# Mutating a nanobody against an HTH domain-containing protein

The target is an HTH domain-containing protein from the Terrabacteria group, possibly just one domain of it: MRGDRLLSILLQLQAGGRLTAPKLADRLEVSERTIHRDVEALSGAGVPVCAERGRGGRIALLDDVLFLYDRC

The starting nanobody, numbered sequentially along its chain: QVQLQESGGGLVQPGGSLRLSCAASGRTSSRDFWSWFRQAPGKEREFVAVANWRIRITFYADSVQGRFTVSRDDAKNTVYLQMNSLKPEDTAVYYCAITPPEALSLESAYWGQGTQVTVSS

Predicted structure:
Amino acid sequence: MRGDRLLSILLQLQAGGRLTAPKLADRLEVSERTIHRDVEALSGAGVPVCAERGRGGRIALLDDVLFLYDRC
Amino acid sequence: QVQLQESGGGLVQPGGSLRLSCAASGRTSSRDFWSWFRQAPGKEREFVAVANWRIRITFYADSVQGRFTVSRDDAKNTVYLQMNSLKPEDTAVYYCAITPPEALSLESAYWGQGTQVTVSS
């Protein structure tokens, strides 16, 4: 299940752009804590995902060299 | 629309290697996610690997990390799964899938018919 969920997060971010943990949690029917753990796992695996700090922070994929300077 | 054909499966002894190929025909995009899944008899289909070449990511299931590598031949519109240090538990039908950029889930993915990999002593 974990790999399927990680891929689903990536699909959501690619299609929907910047999303919050609550929105991802709702769409994937998991807790926000699970989403945060999954995003950390993606980041630790080298996936170019970033998250704004604090509650309600948006999560995004960095999908191009021009966004290397984007702080999320 | 895209059609996928996996190949390269077979019988191999433990510790051996195989390279699977997934050739796509039809339209593909640099934004597609290319993934590998596998399904052993009586088990649910499980994630193996995913790659997206635009954002330069690959990641793998924990069970195959360090042993399997995904690569692409841009000229042939083909993705490969190099499988090293194979174990009996890697025995399964391996499926390639392409998920287009507008898809929100794997339900919108294009799947191949699968190729059998059997690891047996």
């Amino acid at each position: 299940m974990r790999g399927d969920r990680l891929l689903s997060i990536l699909l959501q971010l690619q299609a929907g752009g910047r999303l919050t943990a609550p929105k991802l949690a709702d769409r994937l029917e998991v807790s926000e804590r699970t989403i945060h753990r999954d995003v950390e796992a993606l980041s630790g695996a080298g996936v170019p995902v970033c998250a704004e700090r604090g509650r309600g922070g948006r999560i995004a994929l960095l999908d191009d060299v021009l966004f290397l300077y984007d702080r999320c | 629309q895209v059609q996928l054909q996996e190949s390269g499966g077979g019988l191999v002894q433990p510790g051996g290697s195989l390279r699977l190929s997934c050739a796509a025909s039809g339209r593909t995009s640099s934004r597609d996610f290319w993934s590998w899944f596998r399904q052993a008899p009586g088990k649910e289909r499980e994630f193996v690997a995913v790659a997206n070449w635009r954002i330069r990511i690959t990641f793998y299931a924990d069970s195959v990390q360090g042993r399997f590598t995904v690569s692409r031949d841009d000229a042939k519109n083909t993705v490969y799964l190099q499988m090293n240090s194979l174990k009996p538990e890697d025995t399964a039908v391996y499926y390639c899938a392409i998920t287009p950029p507008e898809a929100l889930s794997l339900e919108s993915a294009y799947w191949g018919q699968g190729t059998q990999v059997t690891v047996s002593s």

All structures and binding effects here are a model's predictions, not measurements.

## Around the target's N-terminal helix

Trial 1 mutates L to Y at position 106, where the binder's CDR3 rests on target L7. Before ordering it, should we expect weaker binding?

Prediction: no, it is essentially neutral. Tyrosine keeps L7 and adds target D4, so there seems to be room for a ring but no reward. The starting design stays.

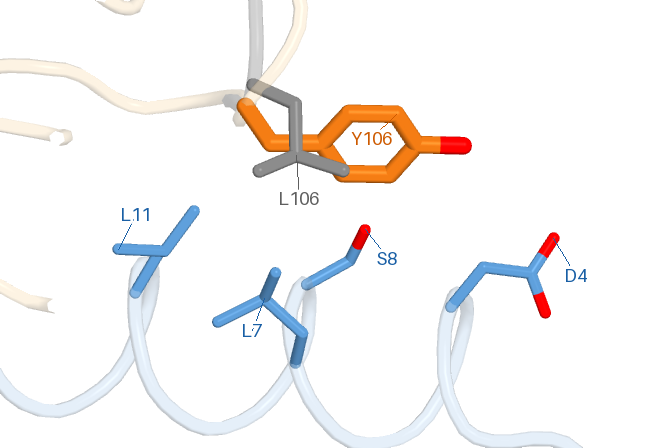
L to Y at position 106 beside target D4, L7, S8 and L11, with the old side chain gray, the new one orange and target residues blue. In every panel, a dashed line is a polar contact in that particular model; only those that persist from model to model count as bonds in the text.

Trial 2 combines F to Q at position 33, F to H at 59 and L to F at 104. Binder F33 (CDR1) covers target L7, L10, L11 and Q14, F59 (CDR2) meets L6 and L10, and L104 (CDR3) makes a backbone hydrogen bond to Q12. Is binding compromised?

Prediction: yes, and the model cannot place the binder reliably. Polar groups may sit badly on these leucines, though no single mutation can be blamed.

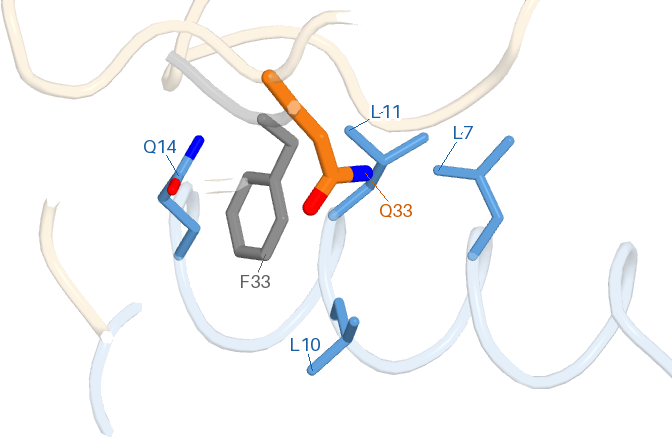
F to Q at position 33, with target L7, L10, L11 and Q14.

Trial 3 tries F to I at position 59 alone, replacing the ring against target L6 and L10. Is this an improvement?

Prediction: it is neither better nor worse. Isoleucine only grazes L6, L10, L42 and V47, suggesting that close packing here is dispensable.

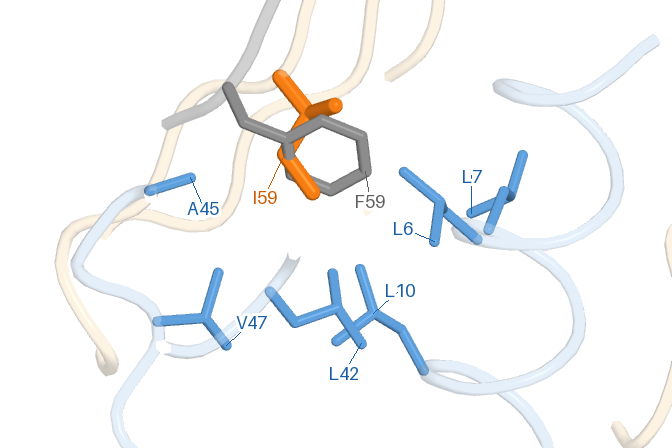
F to I at position 59, with target L6, L7, L10, L42, A45 and V47.

## The acidic edge and the leucine patch

Trial 4 is R to S at position 54, a CDR2 residue salt-bridged to target D64. Which way would binding move?

Prediction: probably nowhere. The bridge disappears, as does binder I55's contact with target L61. The charge pair may be worth little because water competes for both partners.

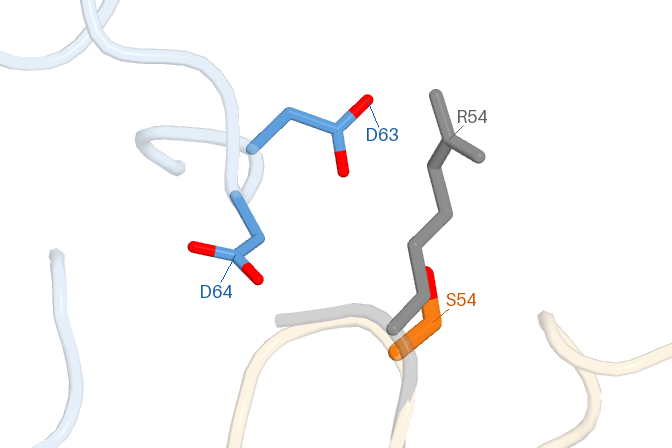
R to S at position 54, with target D63 and D64.

Trial 5 brings F to L at position 33, V to L at 50 and L to S at 104. Binder F33 lies on the leucine patch, V50 skims target L7, and L104's backbone bonds to Q12. Would this hurt?

Prediction: yes, binding suffers, and no dependable binding arrangement emerges. That leaves no contacts to explain the loss.

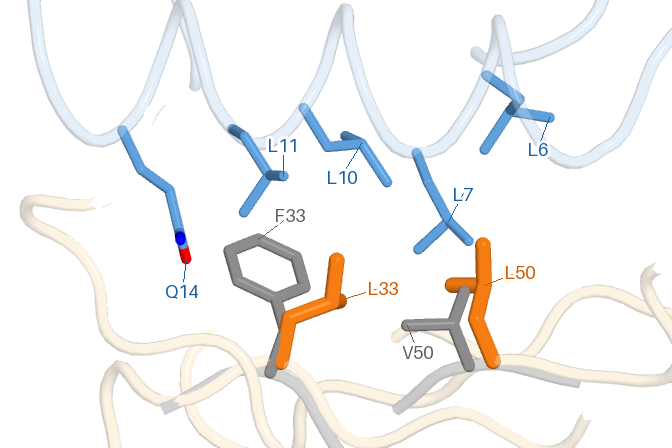
F to L at position 33 and V to L at 50, with target L6, L7, L10, L11 and Q14.

Trial 6 pairs F to I at position 59, facing target L6 and L10, with P to A at 101, a CDR3 residue brushing Q14 and A15. Does the pair compromise binding?

Prediction: no, it matches the best design so far. I59 settles on target V47, A101 stays peripheral, and binder R56 forms a salt bridge to D64. Neither the ring nor the proline appears essential.

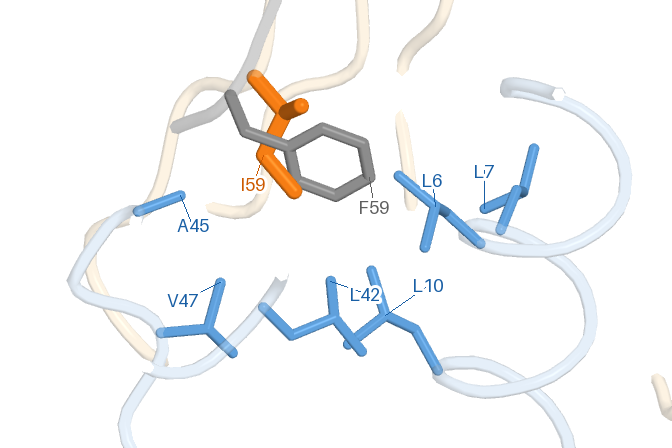
F to I at position 59, with target L6, L7, L10, L42, A45 and V47.

Trial 7 makes F to V at position 33, shrinking the side chain that spans target L7, L10, L11 and Q14. Does binding improve?

Prediction: it stays about level. Valine holds only L11, but the binder's framework residue F47 picks up L7, perhaps compensating.

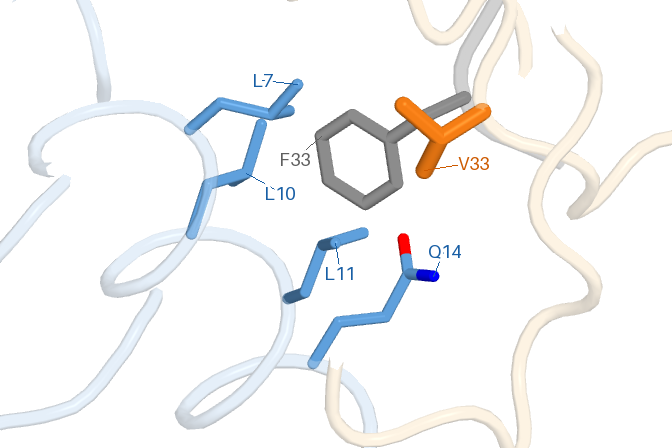
F to V at position 33, with target L7, L10, L11 and Q14.

## Between target Q14 and L61

Trial 8 introduces R to M at position 31 and I to M at 55. Binder R31 (CDR1) bonds to target Q14 through its backbone, while I55 (CDR2) sits against P48 and L61. Where would binding go?

Prediction: it most likely stays flat. M31 keeps the bond, which needs no particular side chain, and M55 trades its old partners for Q14.

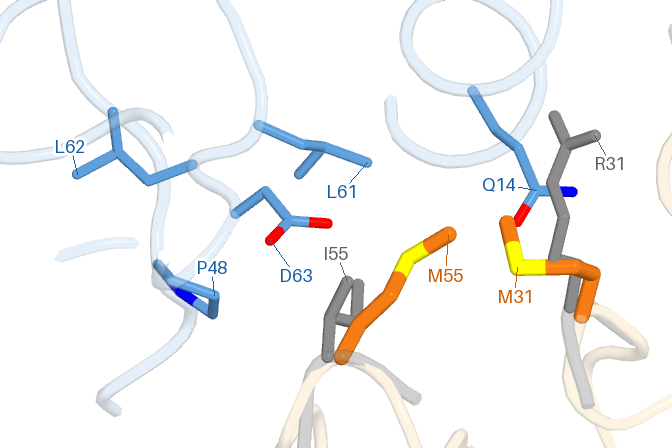
I to M at position 55 and R to M at 31, with target Q14, P48, L61, L62 and D63.

Trial 9 uses R to G at position 31 and L to M at 104, whose backbones bond to target Q14 and Q12 respectively. Is there a cost?

Prediction: essentially none. Both bonds survive, which probably explains the tolerance, and M104 adds target A15. The starting design still leads.

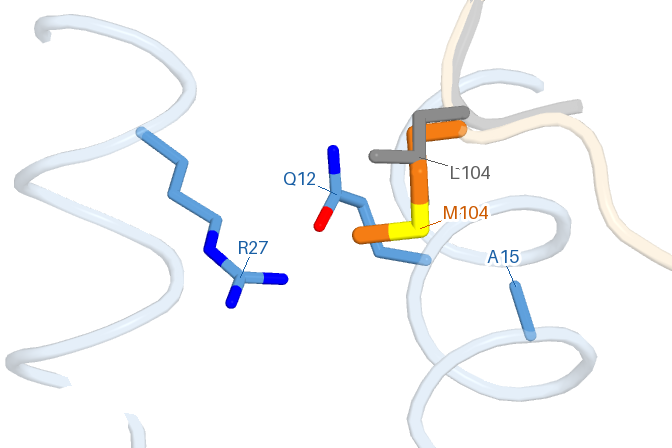
L to M at position 104, with target Q12, A15 and R27.

Trial 10 puts a charge beside target P48 and L61, with I to R at position 55. Does it compromise binding?

Prediction: no, it is an improvement, and becomes the best design so far. R55 hydrogen-bonds to target Q14 and lies against both Q14 and L61. Its long chain and polar tip plausibly let it link the helix to the strand carrying L61.

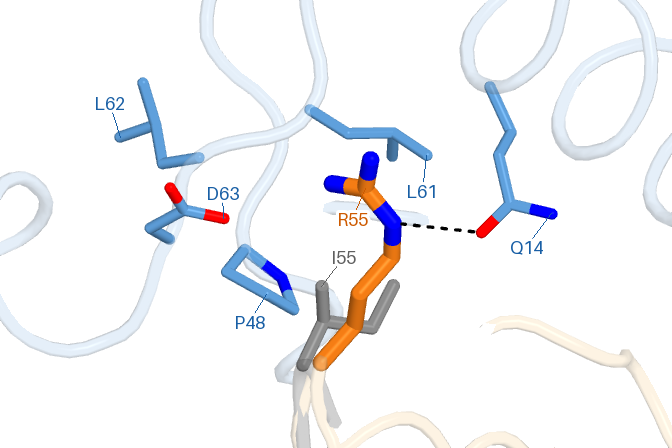
I to R at position 55, with target Q14, P48, L61, L62 and D63.

Trial 11 follows with R to F at position 55, replacing that link, and T to N at 99, where CDR3 touches target L11. Is this variant better?

Prediction: yes, and both mutations carry forward. F55 gives up the hydrogen bond but spreads over target Q14, L61, L62 and D63, while N99 keeps L11. Elsewhere, binder R45 pairs with target D4, and L104 loses its bond to Q12. Broader packing may drive the gain, though N99 could contribute.

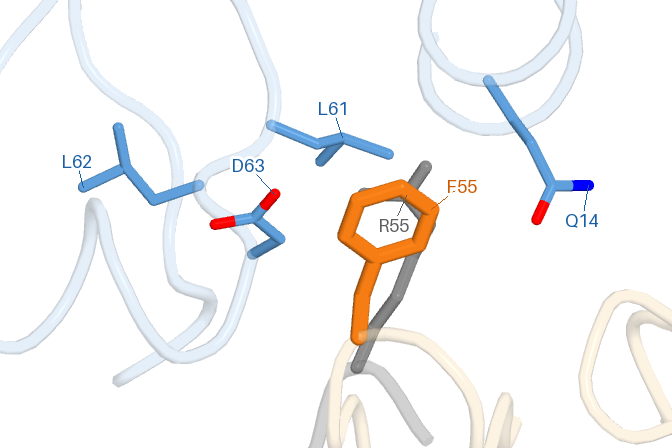
R to F at position 55, with target Q14, L61, L62 and D63.

Trial 12 is F to M at position 55, swapping out the ring on target Q14, L61, L62 and D63. Which direction would binding take?

Prediction: sharply downward. Methionine retains Q14 and L61 but loses L62 and D63, and the return of binder L104's bond to Q12 does not rescue it. A flexible chain apparently cannot replace the broad, flat ring, so F55 stays.

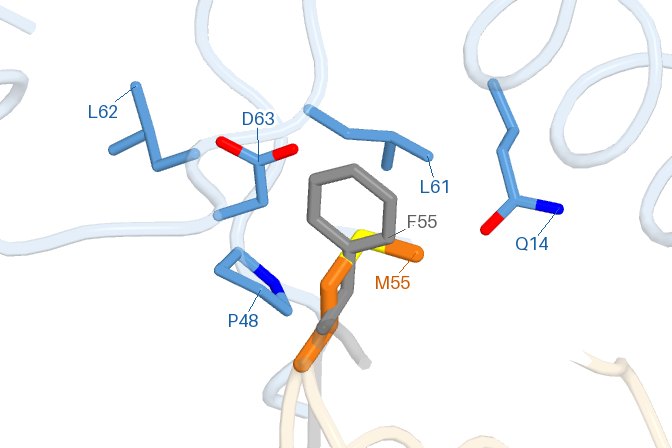
F to M at position 55, with target Q14, P48, L61, L62 and D63.

Trial 13 joins F to L at position 55, on that same surface, with N to T at 52, a CDR2 residue hydrogen-bonded to target Q14. Does this hurt?

Prediction: yes, severely. L55 keeps only L61 and D63, and T52 scarcely reaches Q14. Either loss could be responsible, although trial 12 makes the missing ring a likely contributor.

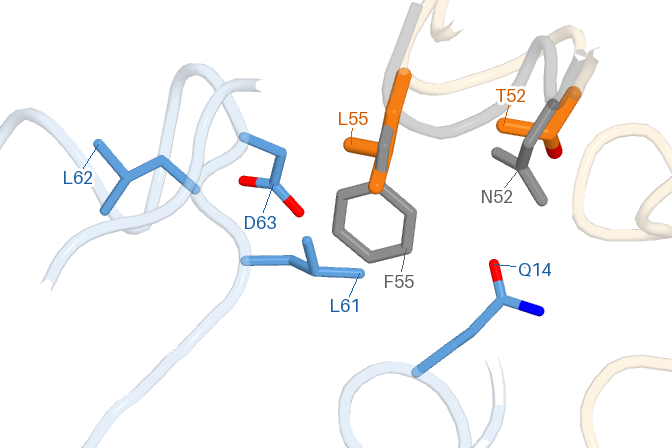
F to L at position 55 and N to T at 52, with target Q14, L61, L62 and D63.

## Along the helix from D4 to A15

Trial 14 makes S to N at position 35, P to L at 101 and L to I at 106. Binder S35 lies just off target L7, P101 brushes Q14 and A15, and L106 contacts D4 and L7. Is binding compromised?

Prediction: yes, heavily, and the binder's placement becomes uncertain. The larger residues at 35 and 101 may crowd the helix, but this is conjecture.

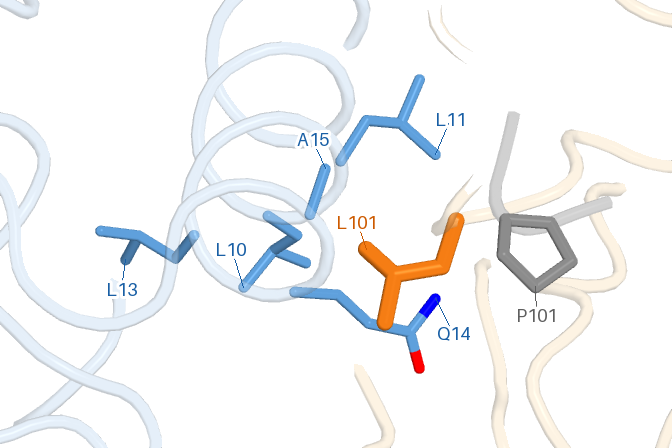
P to L at position 101, overlaid on the earlier design's pose, with target L10, L11, L13, Q14 and A15.

Trial 15 combines N to Q at position 52, L to T at 104 and L to I at 106. Binder N52 bonds to target Q14, L104 now only skirts L11, Q12 and A15, and L106 rests on D4 and L7. Is it an improvement?

Prediction: yes, and all three are kept. Q52 and I106 preserve their predecessors' contacts, while T104 restores the backbone bond to Q12. Binder F55 shifts from Q14 toward P48, F59 regains L10, and R45's salt bridge goes. The overall fit may be better, but the credit cannot be divided.

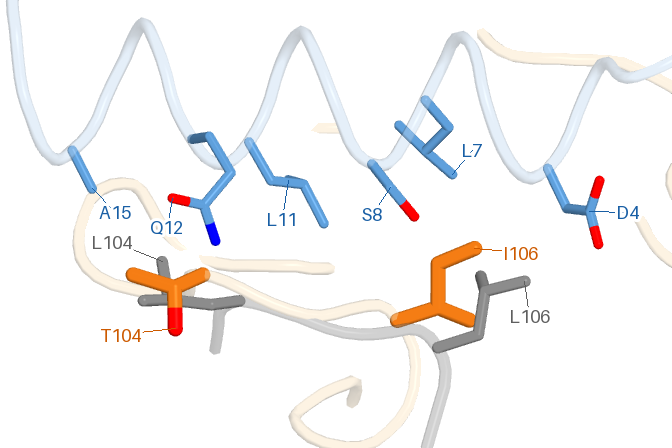
L to I at position 106 and L to T at 104, with target D4, L7, S8, L11, Q12 and A15.

Trial 16 applies F to L at position 33, over target L7, L10, L11 and Q14, and S to T at 35, just off L7. Which way would binding move?

Prediction: far downward. L33 loses L7, T35 still hardly meets it, and binder I106 loses target D4. Thinner coverage may matter, but valine at 33 was tolerated in the starting design, so T35 or the changed surroundings could be responsible.

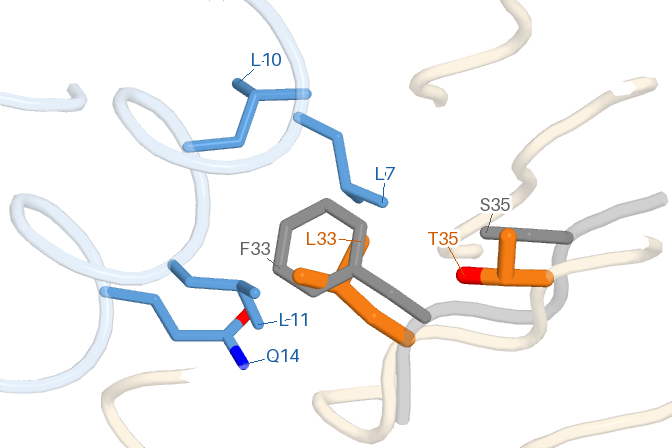
F to L at position 33 and S to T at 35, with target L7, L10, L11 and Q14.

## What this target wants

The best design overall comes from trial 15 and carries Q52, F55, N99, T104 and I106. It has a confidently modelled interface and is predicted to bind far better than the start.

Its sequence: QVQLQESGGGLVQPGGSLRLSCAASGRTSSRDFWSWFRQAPGKEREFVAVAQWRFRITFYADSVQGRFTVSRDDAKNTVYLQMNSLKPEDTAVYYCAINPPEATSIESAYWGQGTQVTVSS

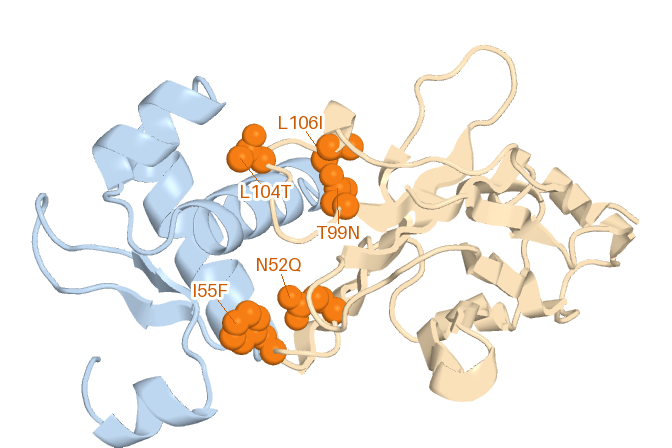
The final complex, with the target pale blue, the binder pale orange and side chains that differ from the start as orange spheres.

The predictions most clearly favor an aromatic ring at binder position 55, covering target P48 and L61 through D63. They also favor hydrophobic cover for the target's L6, L7, L10 and L11, supplied by binder F33, I57, F59 and I106, although 33 and 59 each tolerated a smaller hydrophobic residue early on. N99 also sits against L11.

Around that patch, the favored designs offer target Q14 an amide side chain from position 52, with backbone hydrogen bonds from 31 to Q14 and from 104 to Q12. Binder R54 ends up paired with target D63, but its salt bridge looked optional in the starting design.

The predictions argue against replacing F55 with methionine and, less cleanly, leucine. Polar residues at 33 and 59, leucine at 33, and larger residues at 35 or 101 also call for caution, though each appeared only in combinations, all predicted to weaken binding.